The target is a T9SS type A sorting domain-containing protein from Bacteroidota, or possibly one domain of it. The site is made mostly of loops, with a few strand residues alongside.

Target sequence: MLSPNPTGTYFLITKNEVDAEEYSVDIKDVSGRVILQTDNYTFGKLIDIRNVAQGIYLVVISKPNEVMFTQKLVITK

The binder is a nanobody, starting from this sequence: QVQLQESGGGLVQAGGSLRLSCAASGSKYIMDQFGWYRQAPGKLRELVAAIISSGGAVYADSVKGRFTISRDNAKNTVYLQMNSLKAEDTAVYYCNAHLPLSGKTYVYWGQGTQVTVSS

Structure prediction before any mutation:
Amino acid sequence: MLSPNPTGTYFLITKNEVDAEEYSVDIKDVSGRVILQTDNYTFGKLIDIRNVAQGIYLVVISKPNEVMFTQKLVITK
Amino acid sequence: QVQLQESGGGLVQAGGSLRLSCAASGSKYIMDQFGWYRQAPGKLRELVAAIISSGGAVYADSVKGRFTISRDNAKNTVYLQMNSLKAEDTAVYYCNAHLPLSGKTYVYWGQGTQVTVSS
Repeated sequence: MLSPNPTGTYFLITKNEVDAEEYSVDIKDVSGRVILQTDNYTFGKLIDIRNVAQGIYLVVISKPNEVMFTQKLVITK
Repeated sequence: QVQLQESGGGLVQAGGSLRLSCAASGSKYIMDQFGWYRQAPGKLRELVAAIISSGGAVYADSVKGRFTISRDNAKNTVYLQMNSLKAEDTAVYYCNAHLPLSGKTYVYWGQGTQVTVSS
């Protein structure tokens, strides 16, 4: 779950279960280019997208060799 | 040991106001981020608002314009000012915090405080 979505400033990612593990998060544009990436994401942490252009993006949450989530993010300015 | 303690919940009439507080004790470090979440019976826990140490904040669409998150870094405390309360705001409100330390981010949760809005 991405919240808030749409957003122009920040968003966070949550899941129903308590999970304190670290994940990789990729934000991809419509051509599949990774425009923002972090390897130490914990669920609920704000991700700063103030400098990302408005549009539709794909957010991929993963661990090594395993994609956990893929969800659409709408950035509005 | 870091503990989050919520306070300020209770029963309030629709249209009224409440102010929630959550203090992080047992840490010599200021929390990087605080957040407020809520969970009503039979529903999933949802974000209400979150704030980083520099003051940047986000809100759920359902509370924008009515709720204000703020923090006092000297007290390691987050607040939620809730105005124009509606029955739909009835829930257990949870405080959470994130602390990046030594290459790892620690995540803490409070035990929750009940907010009940009567019509």

Numbering runs sequentially along each chain, without an antibody scheme. All structures and binding changes here come from computation, with none tested in the lab.

At the outset, the binder's CDR2 covers target Pro4, Tyr10 and Leu46, while its framework touches target Ser3, Leu12 and Asn16. In CDR1, Gln33 hydrogen-bonds to the backbone of target Gly44 and Leu46, and Asp32 pairs with target Lys45. CDR3 lies along target Glu22, Thr42, Gly44 and Lys45.

Each mutant is built on and compared with the template, the best design so far.

## Mutant 1: D32E and G103T

If D32E and G103T are introduced, predicted binding stays about the same. In CDR1, the longer Glu32 loses the salt bridge Asp32 makes with target Lys45, suggesting that this bridge is dispensable. In CDR3, Thr103 only grazes target Glu22, as glycine does.

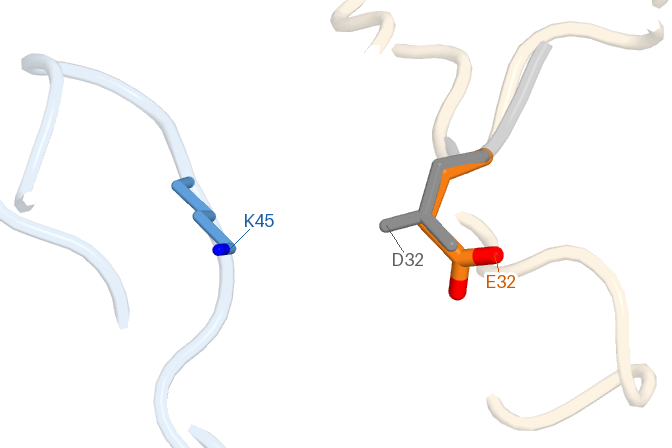
D32E beside target Lys45, with the old side chain gray, the new one orange and the target's residues blue. Throughout, dashed lines are the polar contacts of just the one model drawn; the text goes by what most predictions agree on, which may be fewer bonds.

## Mutant 2: V58L

The computed verdict on V58L is inconsequential. Val58 in CDR2 rests on target Pro4, Tyr10 and Leu46; leucine trades Tyr10 for Leu12. Binder His98 gains packing against target Thr42, while binder Leu47 leaves target Ser3. One hydrophobic fit seems as good as the other.

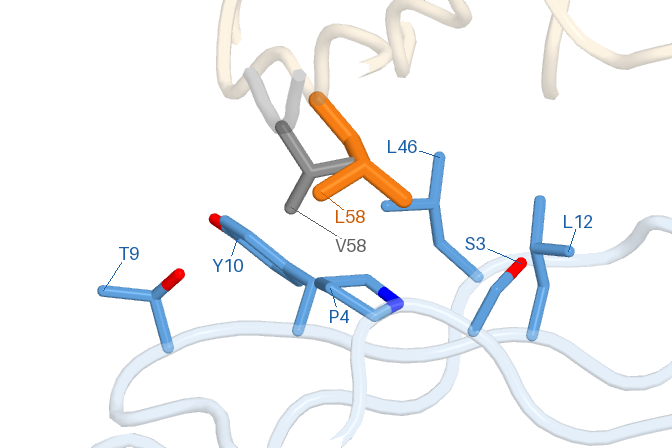
V58L among target Pro4, Tyr10, Leu12 and Leu46.

## Mutant 3: I52T and V58I

From what the model says, I52T with V58I likely has no effect on binding. In CDR2, the smaller Thr52 keeps target Tyr10 but loses Leu46. Ile58 adds target Leu12 to valine's partners, and binder Leu47 again leaves target Ser3.

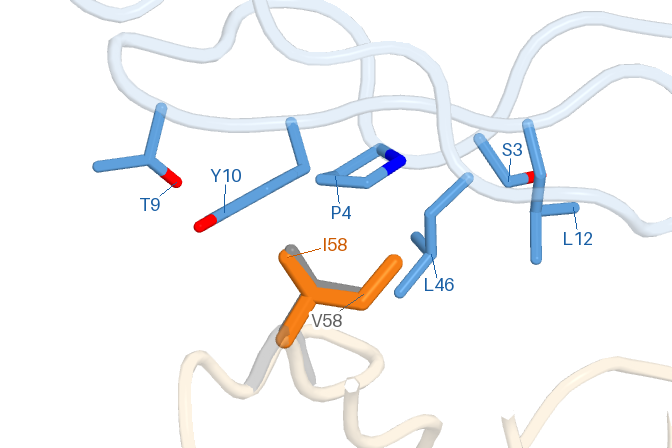
V58I among target Pro4, Tyr10, Leu12 and Leu46.

## Mutant 4: V58P and T105I

With V58P and T105I, binding is expected to weaken. The mutant has no reliable placement, so only the old contacts guide us. Proline may distort the backbone where Val58 meets the target's hydrophobic patch. Isoleucine may also suit CDR3 poorly, where Thr105 touches target Thr42 and makes a backbone hydrogen bond to Glu22.

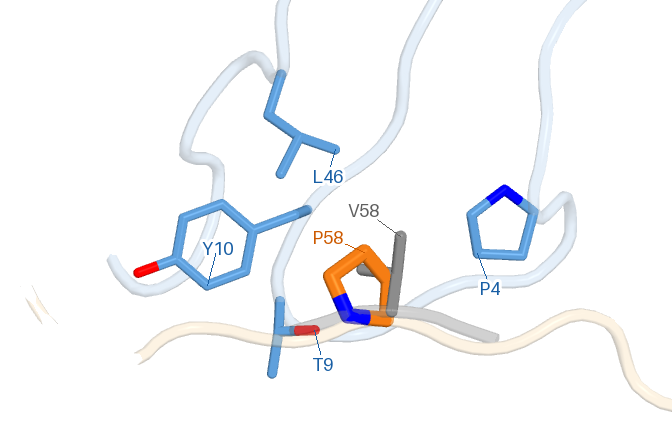
V58P with target Pro4, Tyr10 and Leu46.

## Mutant 5: I51F and Y59K

The computed verdict on I51F with Y59K is strongly detrimental, and the binder's position becomes uncertain. In the template's CDR2, Ile51 and Tyr59 merely brush target Leu46 and Pro4, respectively. Such light contacts cannot explain the drop; the nanobody's own packing may be disturbed.

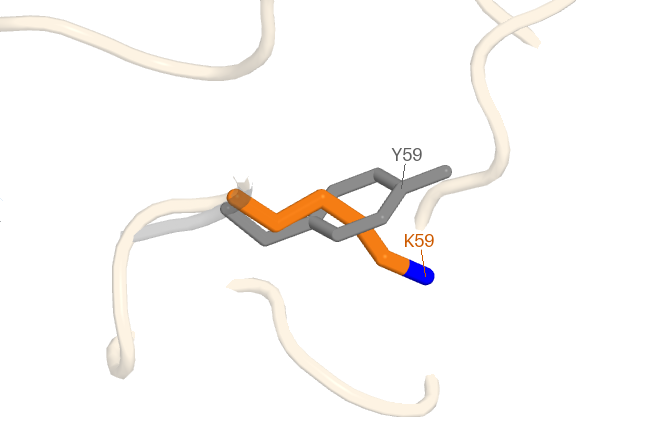
Y59K, with the mutant laid onto the template's pose and no target residue close enough to draw.

## Mutant 6: V58I and H98G

According to the model, V58I with H98G likely diminishes binding. Ile58 makes the same contacts as in mutant 3, so suspicion falls on CDR3. There His98 hydrogen-bonds to target Thr42 and lies against Gly44 and Lys45, contacts that glycine gives up. Binder Asp32 also loses its bridge to target Lys45.

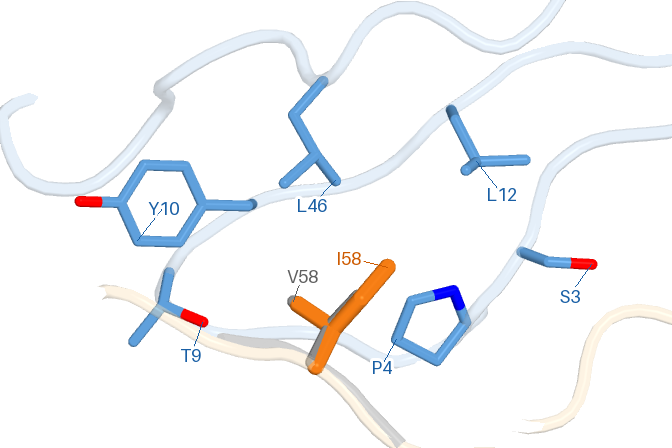
V58I with target Pro4, Tyr10, Leu12 and Leu46.

## Mutant 7: A57M

If A57M is introduced, predicted binding hardly moves. Ala57 in CDR2 skims target Tyr10, and methionine adds only a glancing contact with Thr9. The extra bulk apparently finds little to bury itself against.

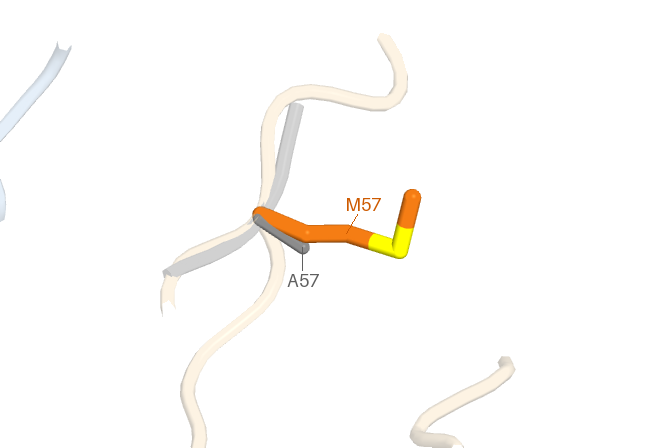
A57M, with no target residue near enough to draw.

## Mutant 8: Q33M and H98Y

Q33M with H98Y is computed to be strongly detrimental, leaving no trustworthy docked structure. Methionine cannot reproduce Gln33's hydrogen bonds to the backbone of target Gly44 and Leu46. Tyrosine may be too large for His98's place beside target Thr42 and Lys45. Either or both could be responsible.

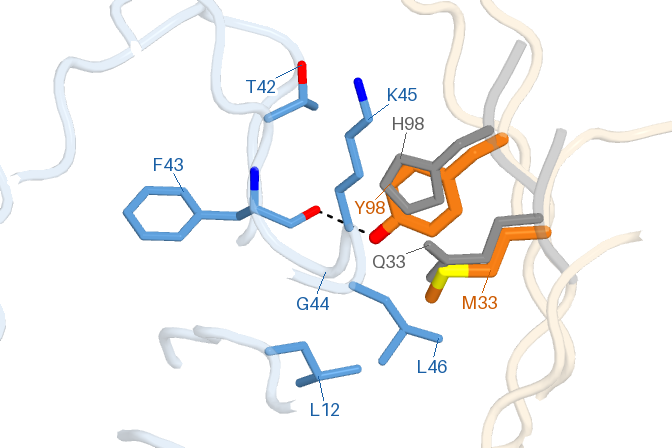
Q33M and H98Y beside target Thr42, Gly44, Lys45 and Leu46.

## Mutant 9: A57L and V58L

The model suggests that A57L with V58L leaves binding much as it is. Leu57 remains at the fringe of target Tyr10, and Leu58 again swaps Tyr10 for Leu12. Binder His98 and Val107 gain packing on target Thr42 and Ala20, while binder Leu47 and Ala50 lose target Ser3 and Leu46. These shifts may cancel.

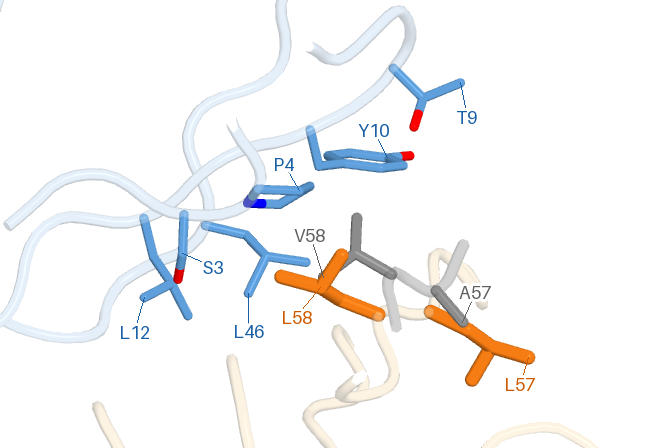
V58L and A57L with target Pro4, Tyr10, Leu12 and Leu46.

## Mutant 10: D32Y and Y59M

With D32Y and Y59M, binding is expected to stay about level. Tyr32 gives up the bridge to target Lys45 and finds no lasting partner, again suggesting that Asp32 contributes little. Met59 brushes target Pro4 as tyrosine does.

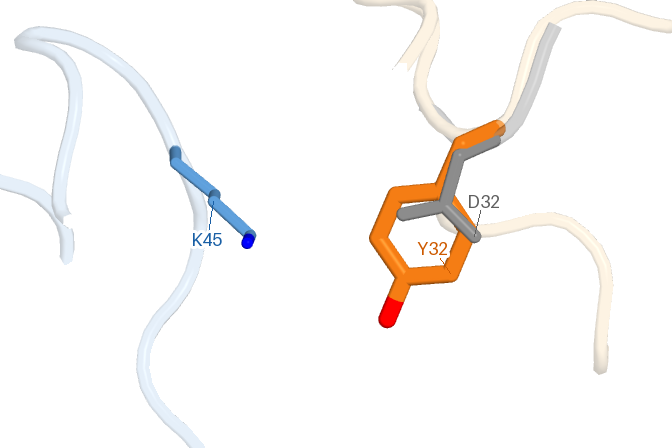
D32Y beside target Lys45.

## Mutant 11: I52T

The computed verdict on I52T alone is neutral. Threonine retains target Tyr10 and releases Leu46, and binder Thr105 loses its packing on target Thr42. Isoleucine's extra reach seems unnecessary, perhaps because other binder residues also cover target Leu46.

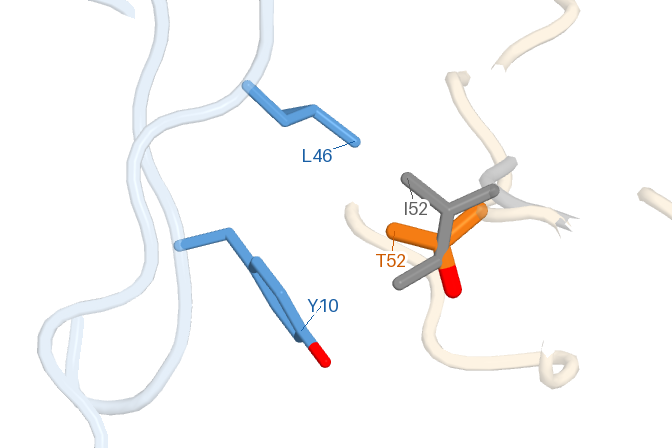
I52T with target Tyr10 and Leu46.

## Mutant 12: Y59F and K104R

From the model, Y59F with K104R likely makes no difference to binding. Phe59 lacks the hydroxyl but still grazes target Pro4. In CDR3, Arg104, like lysine, hardly reaches target Glu22: opposite charges near each other do not guarantee a salt bridge.

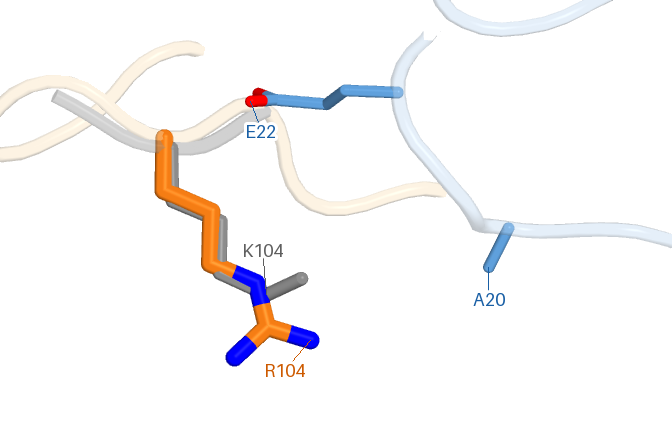
K104R near target Ala20 and Glu22.

## Mutant 13: D32S and T105S

If D32S and T105S are introduced, predicted binding improves. Yet Ser32 loses the bridge to target Lys45, and Ser105 reduces threonine's hydrogen bond with target Glu22 and packing on Thr42 to faint touches. The contacts do not explain the gain, and neither replacement can be credited alone. This mutant becomes the template.

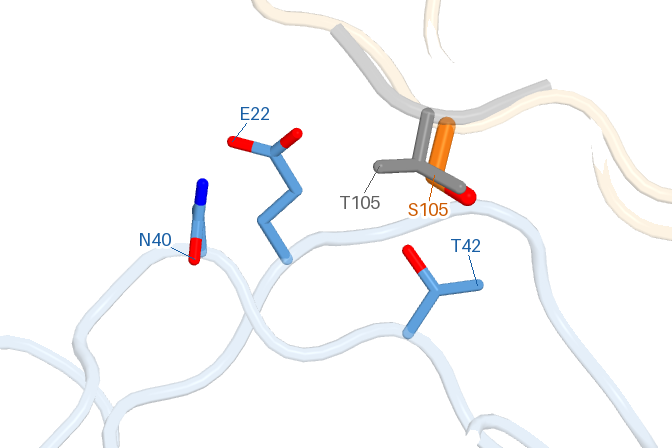
T105S with target Glu22, Asn40 and Thr42.

## Mutant 14: G56I and G103N

The computed verdict on G56I with G103N is detrimental. In CDR2, Ile56 packs against target Tyr10, which glycine only skims, while Asn103 remains marginal to target Glu22. Added contact evidently need not help. One of the new side chains may strain its loop, but the cause is unresolved.

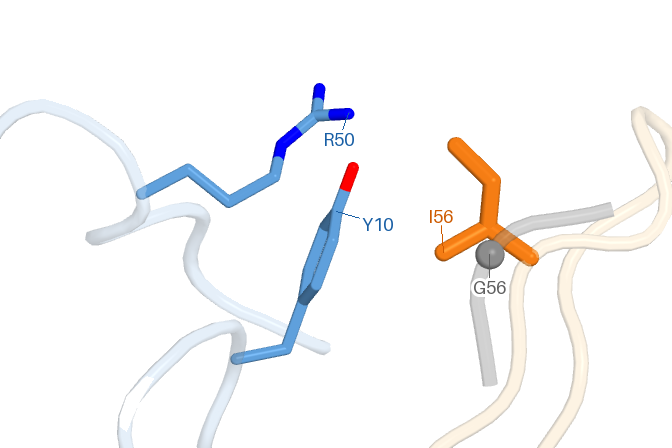
G56I with target Tyr10 and Arg50.

## Mutant 15: P100D and S105T

From what the model says, P100D with S105T likely enhances binding. Pro100 in CDR3 has no consistent partner, whereas Asp100 forms a salt bridge with target Lys45, which binder Ser32 leaves unpaired. Restoring Thr105 recovers packing on target Thr42. Both plausibly help, and both enter the template.

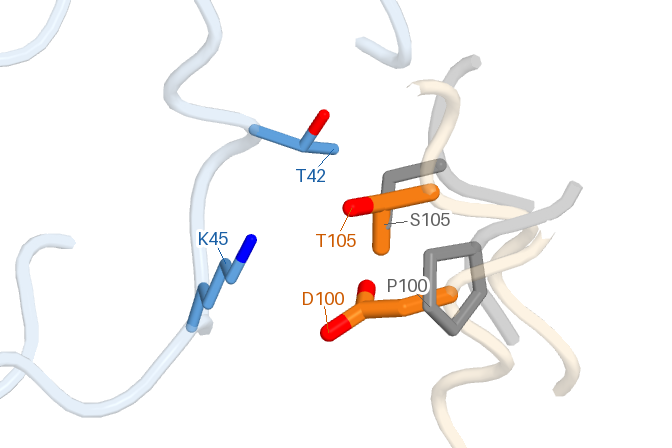
S105T and P100D with target Thr42 and Lys45.

## Mutant 16: D100E

With D100E, binding is expected to remain about the same. Glutamate keeps the bridge to target Lys45, whose flexible side chain can presumably accommodate either length of acid. The template keeps Asp100.

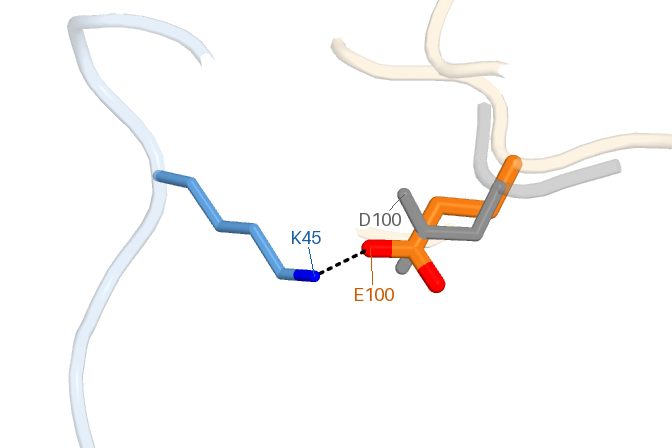
D100E beside target Lys45.

## Mutant 17: G56D

The computed verdict on G56D is beneficial. Where glycine scarcely meets target Tyr10, aspartate packs against it, hydrogen-bonds to it and forms a salt bridge with target Arg50. Isoleucine offered packing alone, so these polar interactions probably supply the gain. Asp56 joins the template.

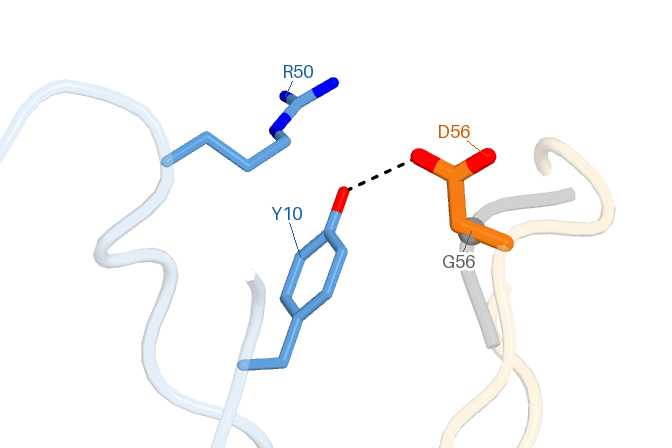
G56D with target Tyr10 and Arg50.

## Mutant 18: D56Y and K104A

According to the model, D56Y with K104A likely diminishes binding sharply. Tyr56 lies against target Tyr10 and Arg50 but loses aspartate's hydrogen bond and salt bridge. Ala104 is as peripheral to target Glu22 as lysine. Position 56 is thus the likelier cause, though this pair does not isolate it.

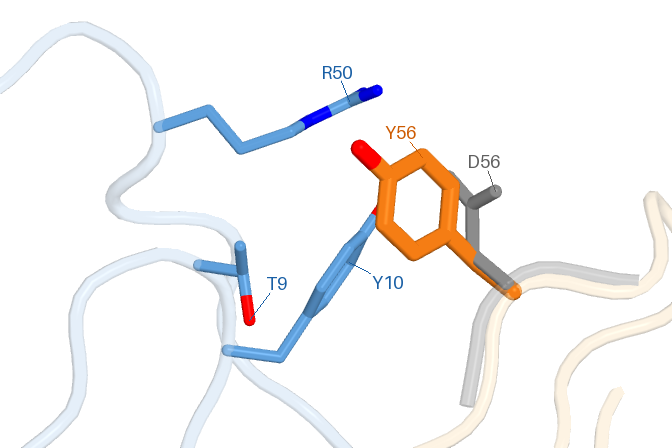
D56Y with target Thr9, Tyr10 and Arg50.

## The resulting design

The best design overall is mutant 17: QVQLQESGGGLVQAGGSLRLSCAASGSKYIMSQFGWYRQAPGKLRELVAAIISSGDAVYADSVKGRFTISRDNAKNTVYLQMNSLKAEDTAVYYCNAHLDLSGKTYVYWGQGTQVTVSS

It carries D32S, G56D and P100D, with position 105 back at threonine. Its predicted binding is far better than at the start, and its interface is modelled with confidence.

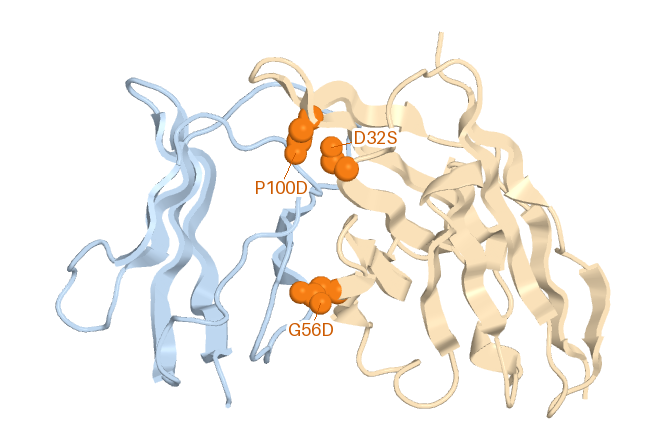
The final complex, target pale blue and binder pale orange, with side chains that differ from the start as orange spheres.

## What this target wants

The predictions favor a hydrophobic contact patch supported by two acids. Aspartate at binder position 56 engages target Tyr10 and Arg50, and aspartate or glutamate at 100 pairs with target Lys45. Binder position 32 needs no acid.

Target Pro4, Tyr10, Leu12 and Leu46 take mostly aliphatic partners from binder Leu47, Ala50, Ile52 and Val58. Position 58 accepts leucine or isoleucine, and 52 accepts threonine, without predicted gain. Binder Leu44 and Thr105 add packing on target Asn16 and Thr42.

The predictions also favor keeping binder Gln33 for its hydrogen bonds to the target backbone, and binder His98 against target Gly44 and Lys45. Replacing these is best avoided, as are bulky uncharged residues at binder position 56, proline at 58 with isoleucine at 105, and I51F with Y59K. Each warning comes from paired replacements, so individual blame remains an inference.